# Point mutations in a minibinder against an Actinomycetota amino acid-binding protein

The target is an amino acid-binding protein from Actinomycetota.

Target sequence: MLARLRVSVPDRPGSLGLLTSAVGGASGDIVRLEVLESGSGRALDDLFVEVRDGAHLDRVAERVAAVRGVSVEGLQRTAPPVSGHAELELAAAVVARPEDALRTAVDMLPGSVGADWAALLRWGTDGAAVAVLGASTGCPGLAADDVTGALRLRPLTGPWGEGALLPVEAGALGLLVVRTGGPAFHRSELWRLGQLGEVVGSAARLRGAPVA

Starting binder sequence: GDDDAPTDLTVTFSYSASRDGLSVSMSVRLRGRAESAEDLRLIERIASAVAALLSYQAARDDDALRRLAS

Computed backbone of the complex, before any changes:
């Protein structure tokens, strides 16, 4: 099974080597590693590891937490992003077929950010979500009322879990992307979702130019 | 104005980073056709967002290379 370990570590040369050695020492297999941010002497990383079961995952997490200066800040059983550049691949796919931008975004967004599902929603003039216009596979019976608050780039929690809301048309259309078991979306993840929302929203408004 | 002459656009972003014999590089190429001034503005917004995502990735790859080097 695959899991995400979100770790805070000292921001110095060799710090990634210590993490990979700790995972290997517990017989874990790192399939993906992402640096989320660094600064102020610390880095925040996501380690995606293959383990046999929950007990094995707990042993890996213990070994990682035992590394000096390391804090395990999240531990979730989840799929990683589909590739190391999945957000850029989403942007490229949207640009390649602008006439399909909203559908492409709904379908590809979960895999692009290591989430479980996404949905496209409409906001009314009173500032509340009023309709679900489309959803990816894995979306539950989502009601617009389950998405509370204004349409702006932000994290949110609902009966469905931990989400991020990104505008694709100001005041009107937003994408919700959800991790049912977490972790919550970090500020660096929200910032990148904002850039993706700009790509999706702008592409959706492009004329249907010929692809040559 | 509204002369409707299409403009073909190609925007290429690239970066590379290396430390102590380790390297990473990435290139993104956007191709499109602008049929109006509004299309040009939308393509510019797309290019700006893609450039921002690339800059983020470049900074993270540089951090990873630095933290792998001993």
């Amino acid at each position: 099974m695959l899991a995400r370990l979100r770790v805070s570590v000292p921001d110095r040369p060799g710090s990634l080597g210590l993490l990979t050695s700790a995972v290997g020492g517990a017989s874990g297999d790192i399939v993906r590693l992402e640096v989320l941010e660094s600064g102020s002497g610390r880095a925040l990383d996501d380690l995606f590891v293959e383990v046999r079961d929950g007990a094995h995952l707990d042993r890996v997490a213990e070994r990682v937490a035992a590394v000096r200066g390391v804090s395990v800040e999240g531990l979730q059983r989840t799929a990683p992003p589909v590739s190391g550049h999945a957000e850029l691949e989403l942007a490229a796919a949207v640009v390649a077929r602008p006439e399909d931008a909203l559908r492409t975004a709904v379908d590809m967004l979960p895999g692009s950010v290591g989430a479980d599902w996404a949905a496209l929603l409409r906001w009314g003039t009173d500032g509340a979500a009023v309709a679900v216009l489309g959803a990816s596979t894995g979306c539950p019976g989502l009601a617009a009322d389950d998405v509370t608050g204004a349409l702006r780039l932000r994290p949110l929690t609902g009966p469905w879990g931990e989400g991020a809301l990104l505008p694709v048309e100001a005041g009107a259309l937003g994408l919700l992307v959800v991790r049912t078991g977490g972790p919550a979306f970090h500020r660096s993840e929200l910032w990148r979702l904002g850039q993706l929302g700009e790509v999706v929203g702008s592409a959706a408004r492009l004329r249907g130019a010929p692809v040559a | 104005g509204d002369d409707d002459a299409p403009t073909d656009l190609t925007v290429t972003f690239s970066y590379s980073a290396s430390r102590d014999g380790l390297s990473v590089s990435m290139s993104v190429r956007l191709r499109g056709r602008a049929e109006s001034a509004e299309d040009l503005r939308l393509i510019e917004r797309i290019a700006s967002a893609v450039a921002a995502l690339l800059s983020y990735q470049a900074a993270r790859d540089d951090d990873a290379l630095r933290r792998l080097a001993s």

All structures and outcomes here are computed predictions, and none has been tested by experiment.

## Y56D

Y56, on the binder's helix, lies against target W191 and R192 and hydrogen bonds to the backbone of target L36. With aspartate in its place, the mutant is predicted to bind better.

D56 gives up the L36 bond, but still touches W191 and R192 and forms a salt bridge with the latter. Binder R60 also gains a hydrogen bond to the target's V35 backbone and a salt bridge with target E87, although it comes close to the like-charged R192. An acid probably suits this spot because it offsets the nearby positive charges. Y56D becomes the running best.

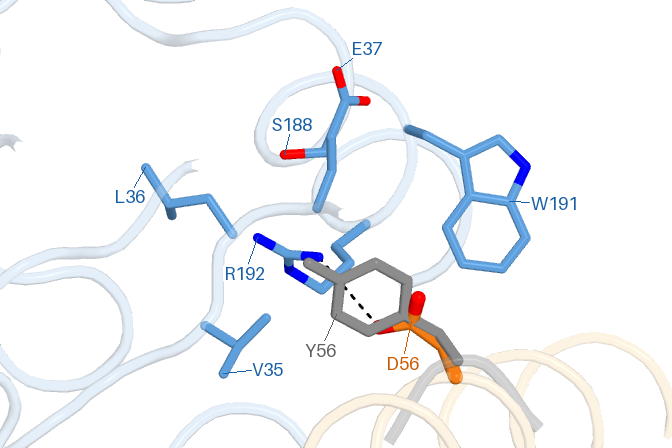
Y56D near target V35, L36, W191 and R192, with the old side chain gray, the new one orange and target residues blue. In every panel, a dashed line is a polar contact in that particular model; a bond that most other predictions lack is treated as absent in the text.

## A64I

Further along the helix, binder A64 only grazes target L16 and V35. Swapping it for isoleucine leaves predicted affinity about level with the running best.

I64 reaches target L16, L33 and V35, but binder L54 loses contact with target L88, and binder R67 loses a hydrogen bond to target S15. The gains and losses may cancel, and A64 stays.

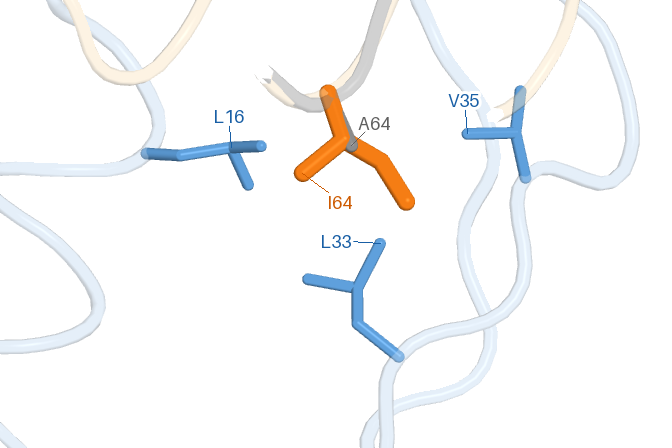
A64I beside target L16, L33 and V35.

## R45H

Histidine replaces R45, a binder helix residue that forms a salt bridge with target E198 while sitting near the positive target R205. The mutant is predicted to bind about as well as the running best.

H45 touches E198 and hydrogen bonds to it, while binder A49 loses its E198 contact. Relief from repulsion by R205 plausibly makes up for the lost salt bridge. The mutation is not kept.

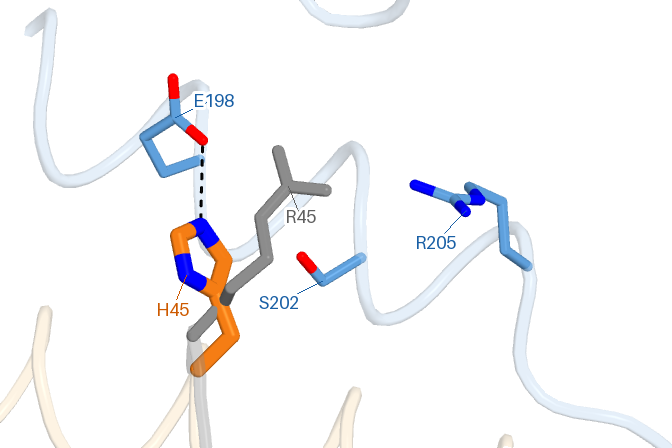
R45H with target E198, S202 and R205.

## R45S

The same binder arginine, paired with target E198 and close to R205, is now shortened to serine. There is no clear predicted gain or loss.

S45 makes only a hydrogen bond to E198. Since arginine, histidine and serine fare alike, a polar contact with E198 may be all this position needs. R45 remains.

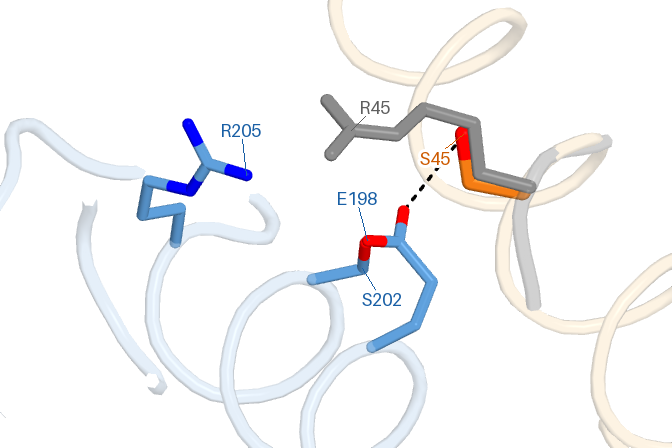
R45S with target E198, S202 and R205.

## L68M

Binder L68, at the end of the helix, rests against target L16. Methionine here makes little difference to predicted binding.

M68 keeps L16 and extends to target T20, and binder R67 picks up target A43. These additions bring no evident benefit, perhaps because leucine already covers the useful hydrophobic surface. The running best keeps L68.

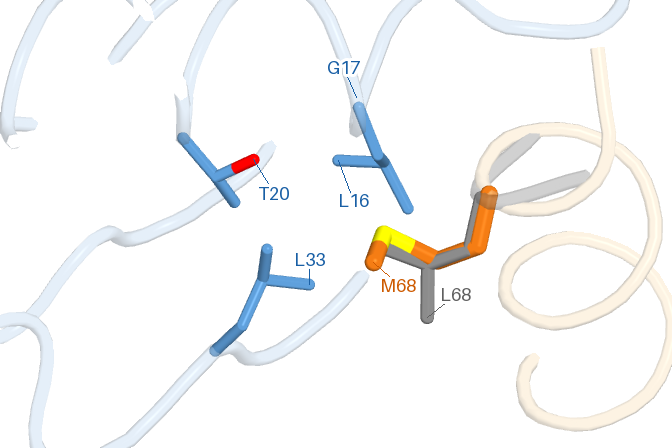
L68M near target L16, G17, T20 and L33.

## V50L

V50 on the binder helix is only loosely in touch with target L88, A91 and V199. When it is enlarged to leucine, predicted affinity hardly moves.

L50 makes firmer contact with V199, and binder Y15 gains a hydrogen bond to target H85. The contacts do not explain why this fails to help, and V50 is retained.

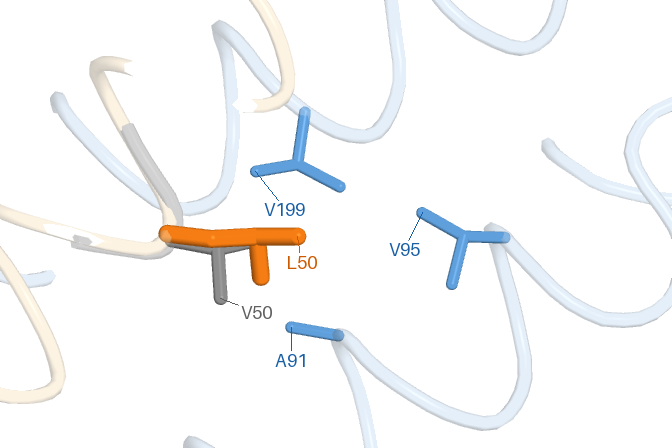
V50L facing target A91, V95 and V199.

## A64L

Leucine takes the place of binder A64, which just brushes target L16 and V35. This is predicted neither to strengthen nor to weaken binding appreciably.

L64 sits against V35, while binder R67 loses its hydrogen bonds to target S15 and binder L54 loses target L88. As with isoleucine, extra bulk seems to trade existing contacts for new ones. Alanine stays.

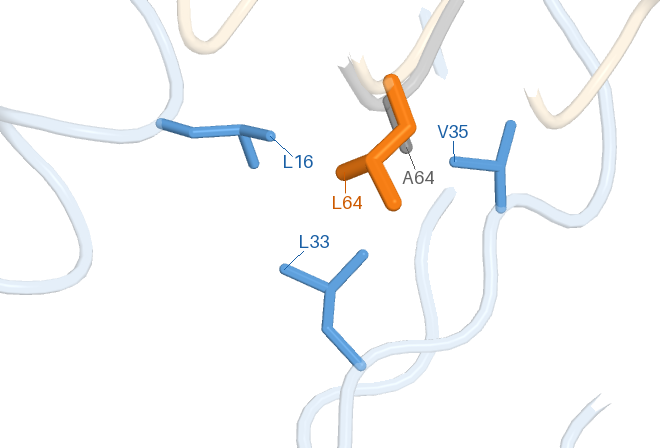
A64L beside target L16, L33 and V35.

## L54F

Binder L54, midway along the helix, touches L88 on a target helix. Changing it to phenylalanine is predicted to improve binding.

F54 has the same partner, and binder L30, on a strand, gains contact with target A92. The broader ring probably covers L88 more fully and may help seat the strand against the target. L54F joins Y56D in the running best.

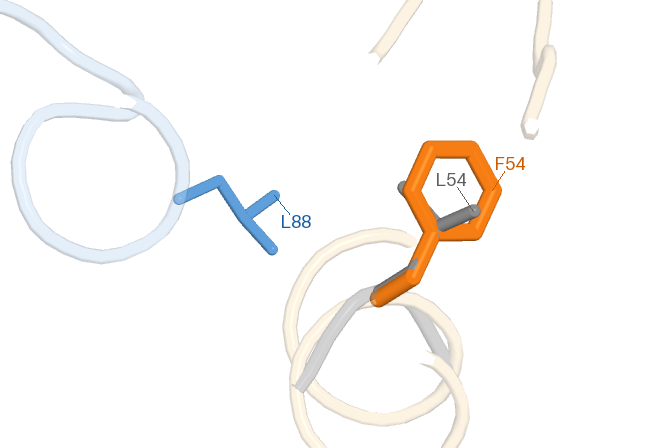
L54F next to target L88.

## A64I on Y56D/L54F

Isoleucine is tried again at binder A64, which still makes only glancing contact with target L16 and V35. Predicted affinity is about that of the new running best.

I64 again meets target L16, L33 and V35, and this time binder R60 loses its hydrogen bond to the V35 backbone. In both backgrounds, filling this space appears to cost something elsewhere. The mutation is left out.

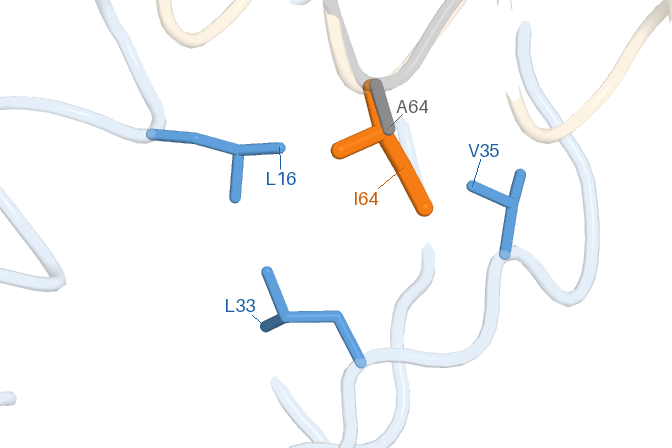
A64I with target L16, L33 and V35.

## G32F

G32, on the same binder strand as L30, has no lasting contact with the target. Putting phenylalanine here gives a predicted gain.

The ring settles against target V95, which binder L30 also touches. Binder E35 now meets target G208, and binder D39 gains contact with target R207 and a hydrogen bond to the G208 backbone. The likely benefit is a larger hydrophobic patch around V95, and replacing a flexible glycine may also steady the strand. The running best is now G32F/L54F/Y56D.

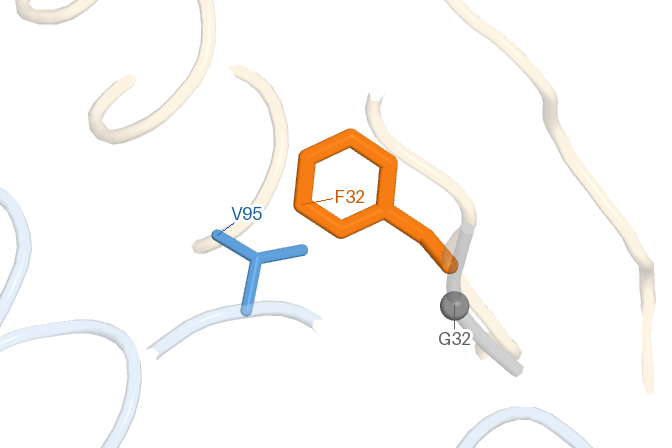
G32F next to target V95.

## R67E

Binder R67 forms a salt bridge with target D45, leans on L16 and hydrogen bonds to S15, while its backbone bonds to that of target G14, S15 and L16. Reversing its charge with glutamate leaves predicted binding about the same.

E67 loses those interactions, touches target L33 and lies near the like-charged D45. Binder L30 also loses target V95. In possible compensation, binder E38 forms a salt bridge with target R205 and binder Q57 bonds to the target's G84 backbone. R67 is kept.

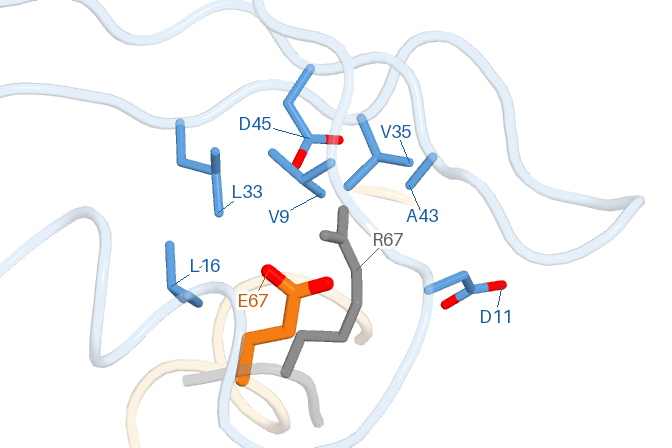
R67E among target D11, L16, L33, V35 and D45.

## R67Q

Glutamine removes the charge of binder R67, the partner of target D45 and of the G14 to L16 backbone. The predicted effect on affinity is negligible.

Q67 preserves the backbone hydrogen bonds and the L16 contact but has no salt bridge. This suggests that pairing with D45 is worth little overall, as is common when charges are well solvated. The running best is unchanged.

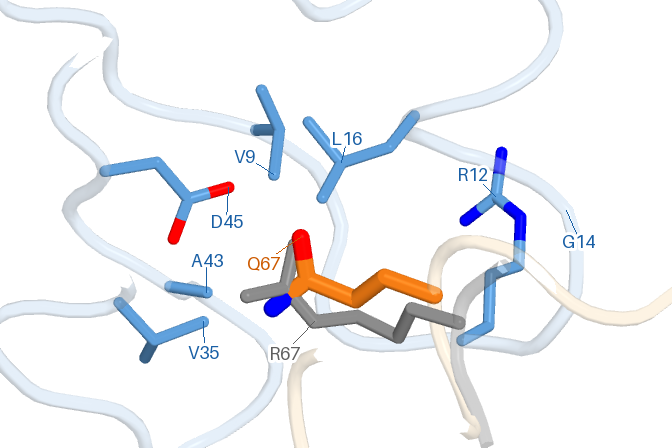
R67Q among target R12, G14, L16, V35 and D45.

## L68V

Binder L68, which contacts target L16, is trimmed to valine. The mutant is expected to bind much like the running best.

V68 still reaches L16. Together with the methionine result, this implies that hydrophobic side chains of several sizes will serve. Leucine remains.

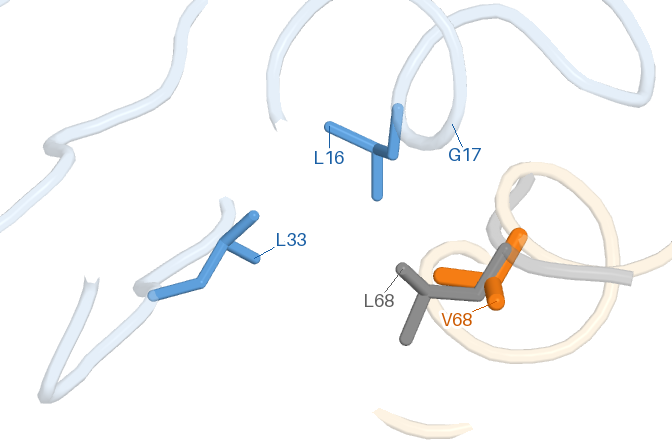
L68V near target L16, G17 and L33.

## E35D

E35, in a binder loop, lies against G208 in a target loop. Shortening it to aspartate has no real effect on predicted affinity.

D35 loses G208 and only skims target R207, so the original contact between the loops probably contributes little. The mutation is not carried forward.

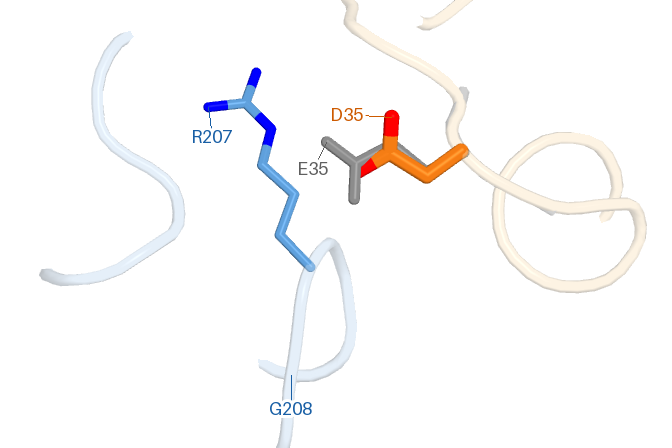
E35D beside target R207 and G208.

## R66Q

On the binder helix, R66 forms a salt bridge with target D11. With glutamine instead, predicted binding is essentially unchanged.

Q66 finds no stable partner on the target, and binder R67 slips off the side of target L16. The D11 salt bridge seems dispensable, possibly because water competes well for both charges. R66 stays in the running best.

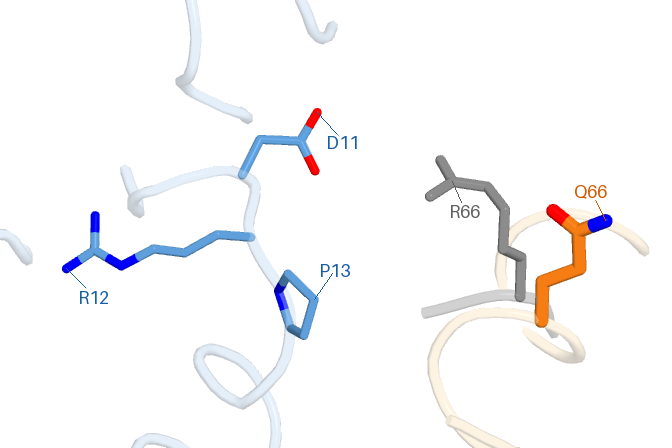
R66Q near target D11, R12 and P13.

## F32Y

Tyrosine adds a hydroxyl to binder F32, whose ring rests on target V95. This mutant is predicted to bind worse.

Y32 leaves V95 for target P98, L206, G208, A209 and P210, and hydrogen bonds to the G208 backbone. Contacts shift along the strand too: binder R31 gains contact and a backbone hydrogen bond with target V211, binder V28 moves from target L88 to A92, and binder L30 loses A92. The hydroxyl's need for a polar partner may draw the ring toward the loop and spoil the strand's hydrophobic fit, which would explain how a longer list of contacts can be worth less. F32 is retained.

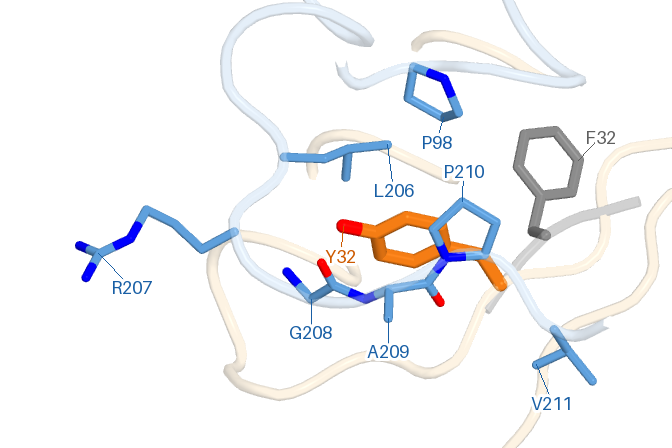
F32Y with target P98 and L206 through V211.

## R67K

Lysine keeps the charge of binder R67, which pairs with target D45 and bonds to target G14, S15 and L16. Predicted affinity is neither clearly higher nor lower.

K67 holds the D45 salt bridge but exchanges the other interactions for contact with target L33 and V35. Binder A64 also reaches L33, and binder Q57 bonds to the target's G84 backbone. This end of the helix seems to have several comparable arrangements. Arginine stays.

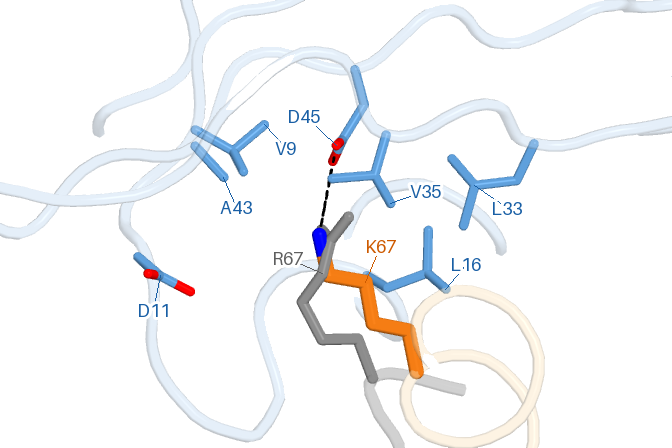
R67K among target D11, L16, L33, V35 and D45.

## R66V

Valine replaces binder R66, the salt bridge partner of target D11. The mutant is predicted to bind about as well as the running best.

V66 makes no persistent target contact, and binder R67 again stops leaning on target L16. Polar and hydrophobic replacements behave alike, which supports the view that position 66 adds little. The mutation is not adopted.

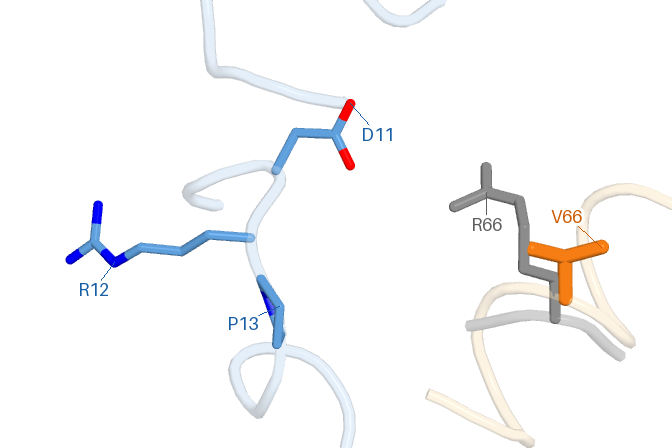
R66V near target D11, R12 and P13.

## G32F/L54F/Y56D and what the target wants

The best design overall is G32F/L54F/Y56D. It is predicted to bind far better than the start, and its interface is modelled with confidence.

Final binder sequence: GDDDAPTDLTVTFSYSASRDGLSVSMSVRLRFRAESAEDLRLIERIASAVAALFSDQAARDDDALRRLAS

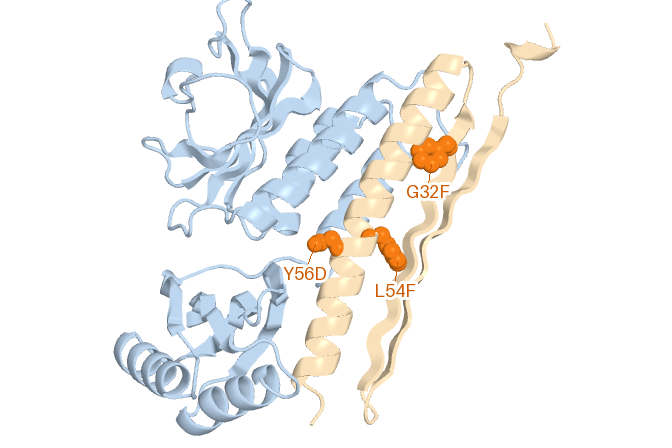
The final complex, with the target pale blue, the binder pale orange and the side chains of G32F/L54F/Y56D as orange spheres.

The predictions favor hydrophobic cover for target L88, A92 and V95, supplied by binder M26, V28, L30, F32 and F54. Phenylalanine is preferred over leucine at 54, and over both glycine and tyrosine at 32. At binder 56 they favor aspartate, a short acid that can pair with target R192.

Binder L42, I43, I46, A49, A52 and L53 line the target surface from W191 to L206, and binder D39 hydrogen bonds to the backbone of target R207 and G208. These positions are not varied, so the case for keeping their chemistry rests on modelled contacts alone.

Binder positions 35, 45, 66 and 67 tolerate every replacement tried, even where a salt bridge disappears, and 68 accepts leucine, methionine or valine. Extra bulk at 50 or 64 brings no predicted gain. The thing to avoid is giving up the nonpolar contact with target V95 at binder 32, whether by having no side chain there or by adding a hydroxyl to the ring.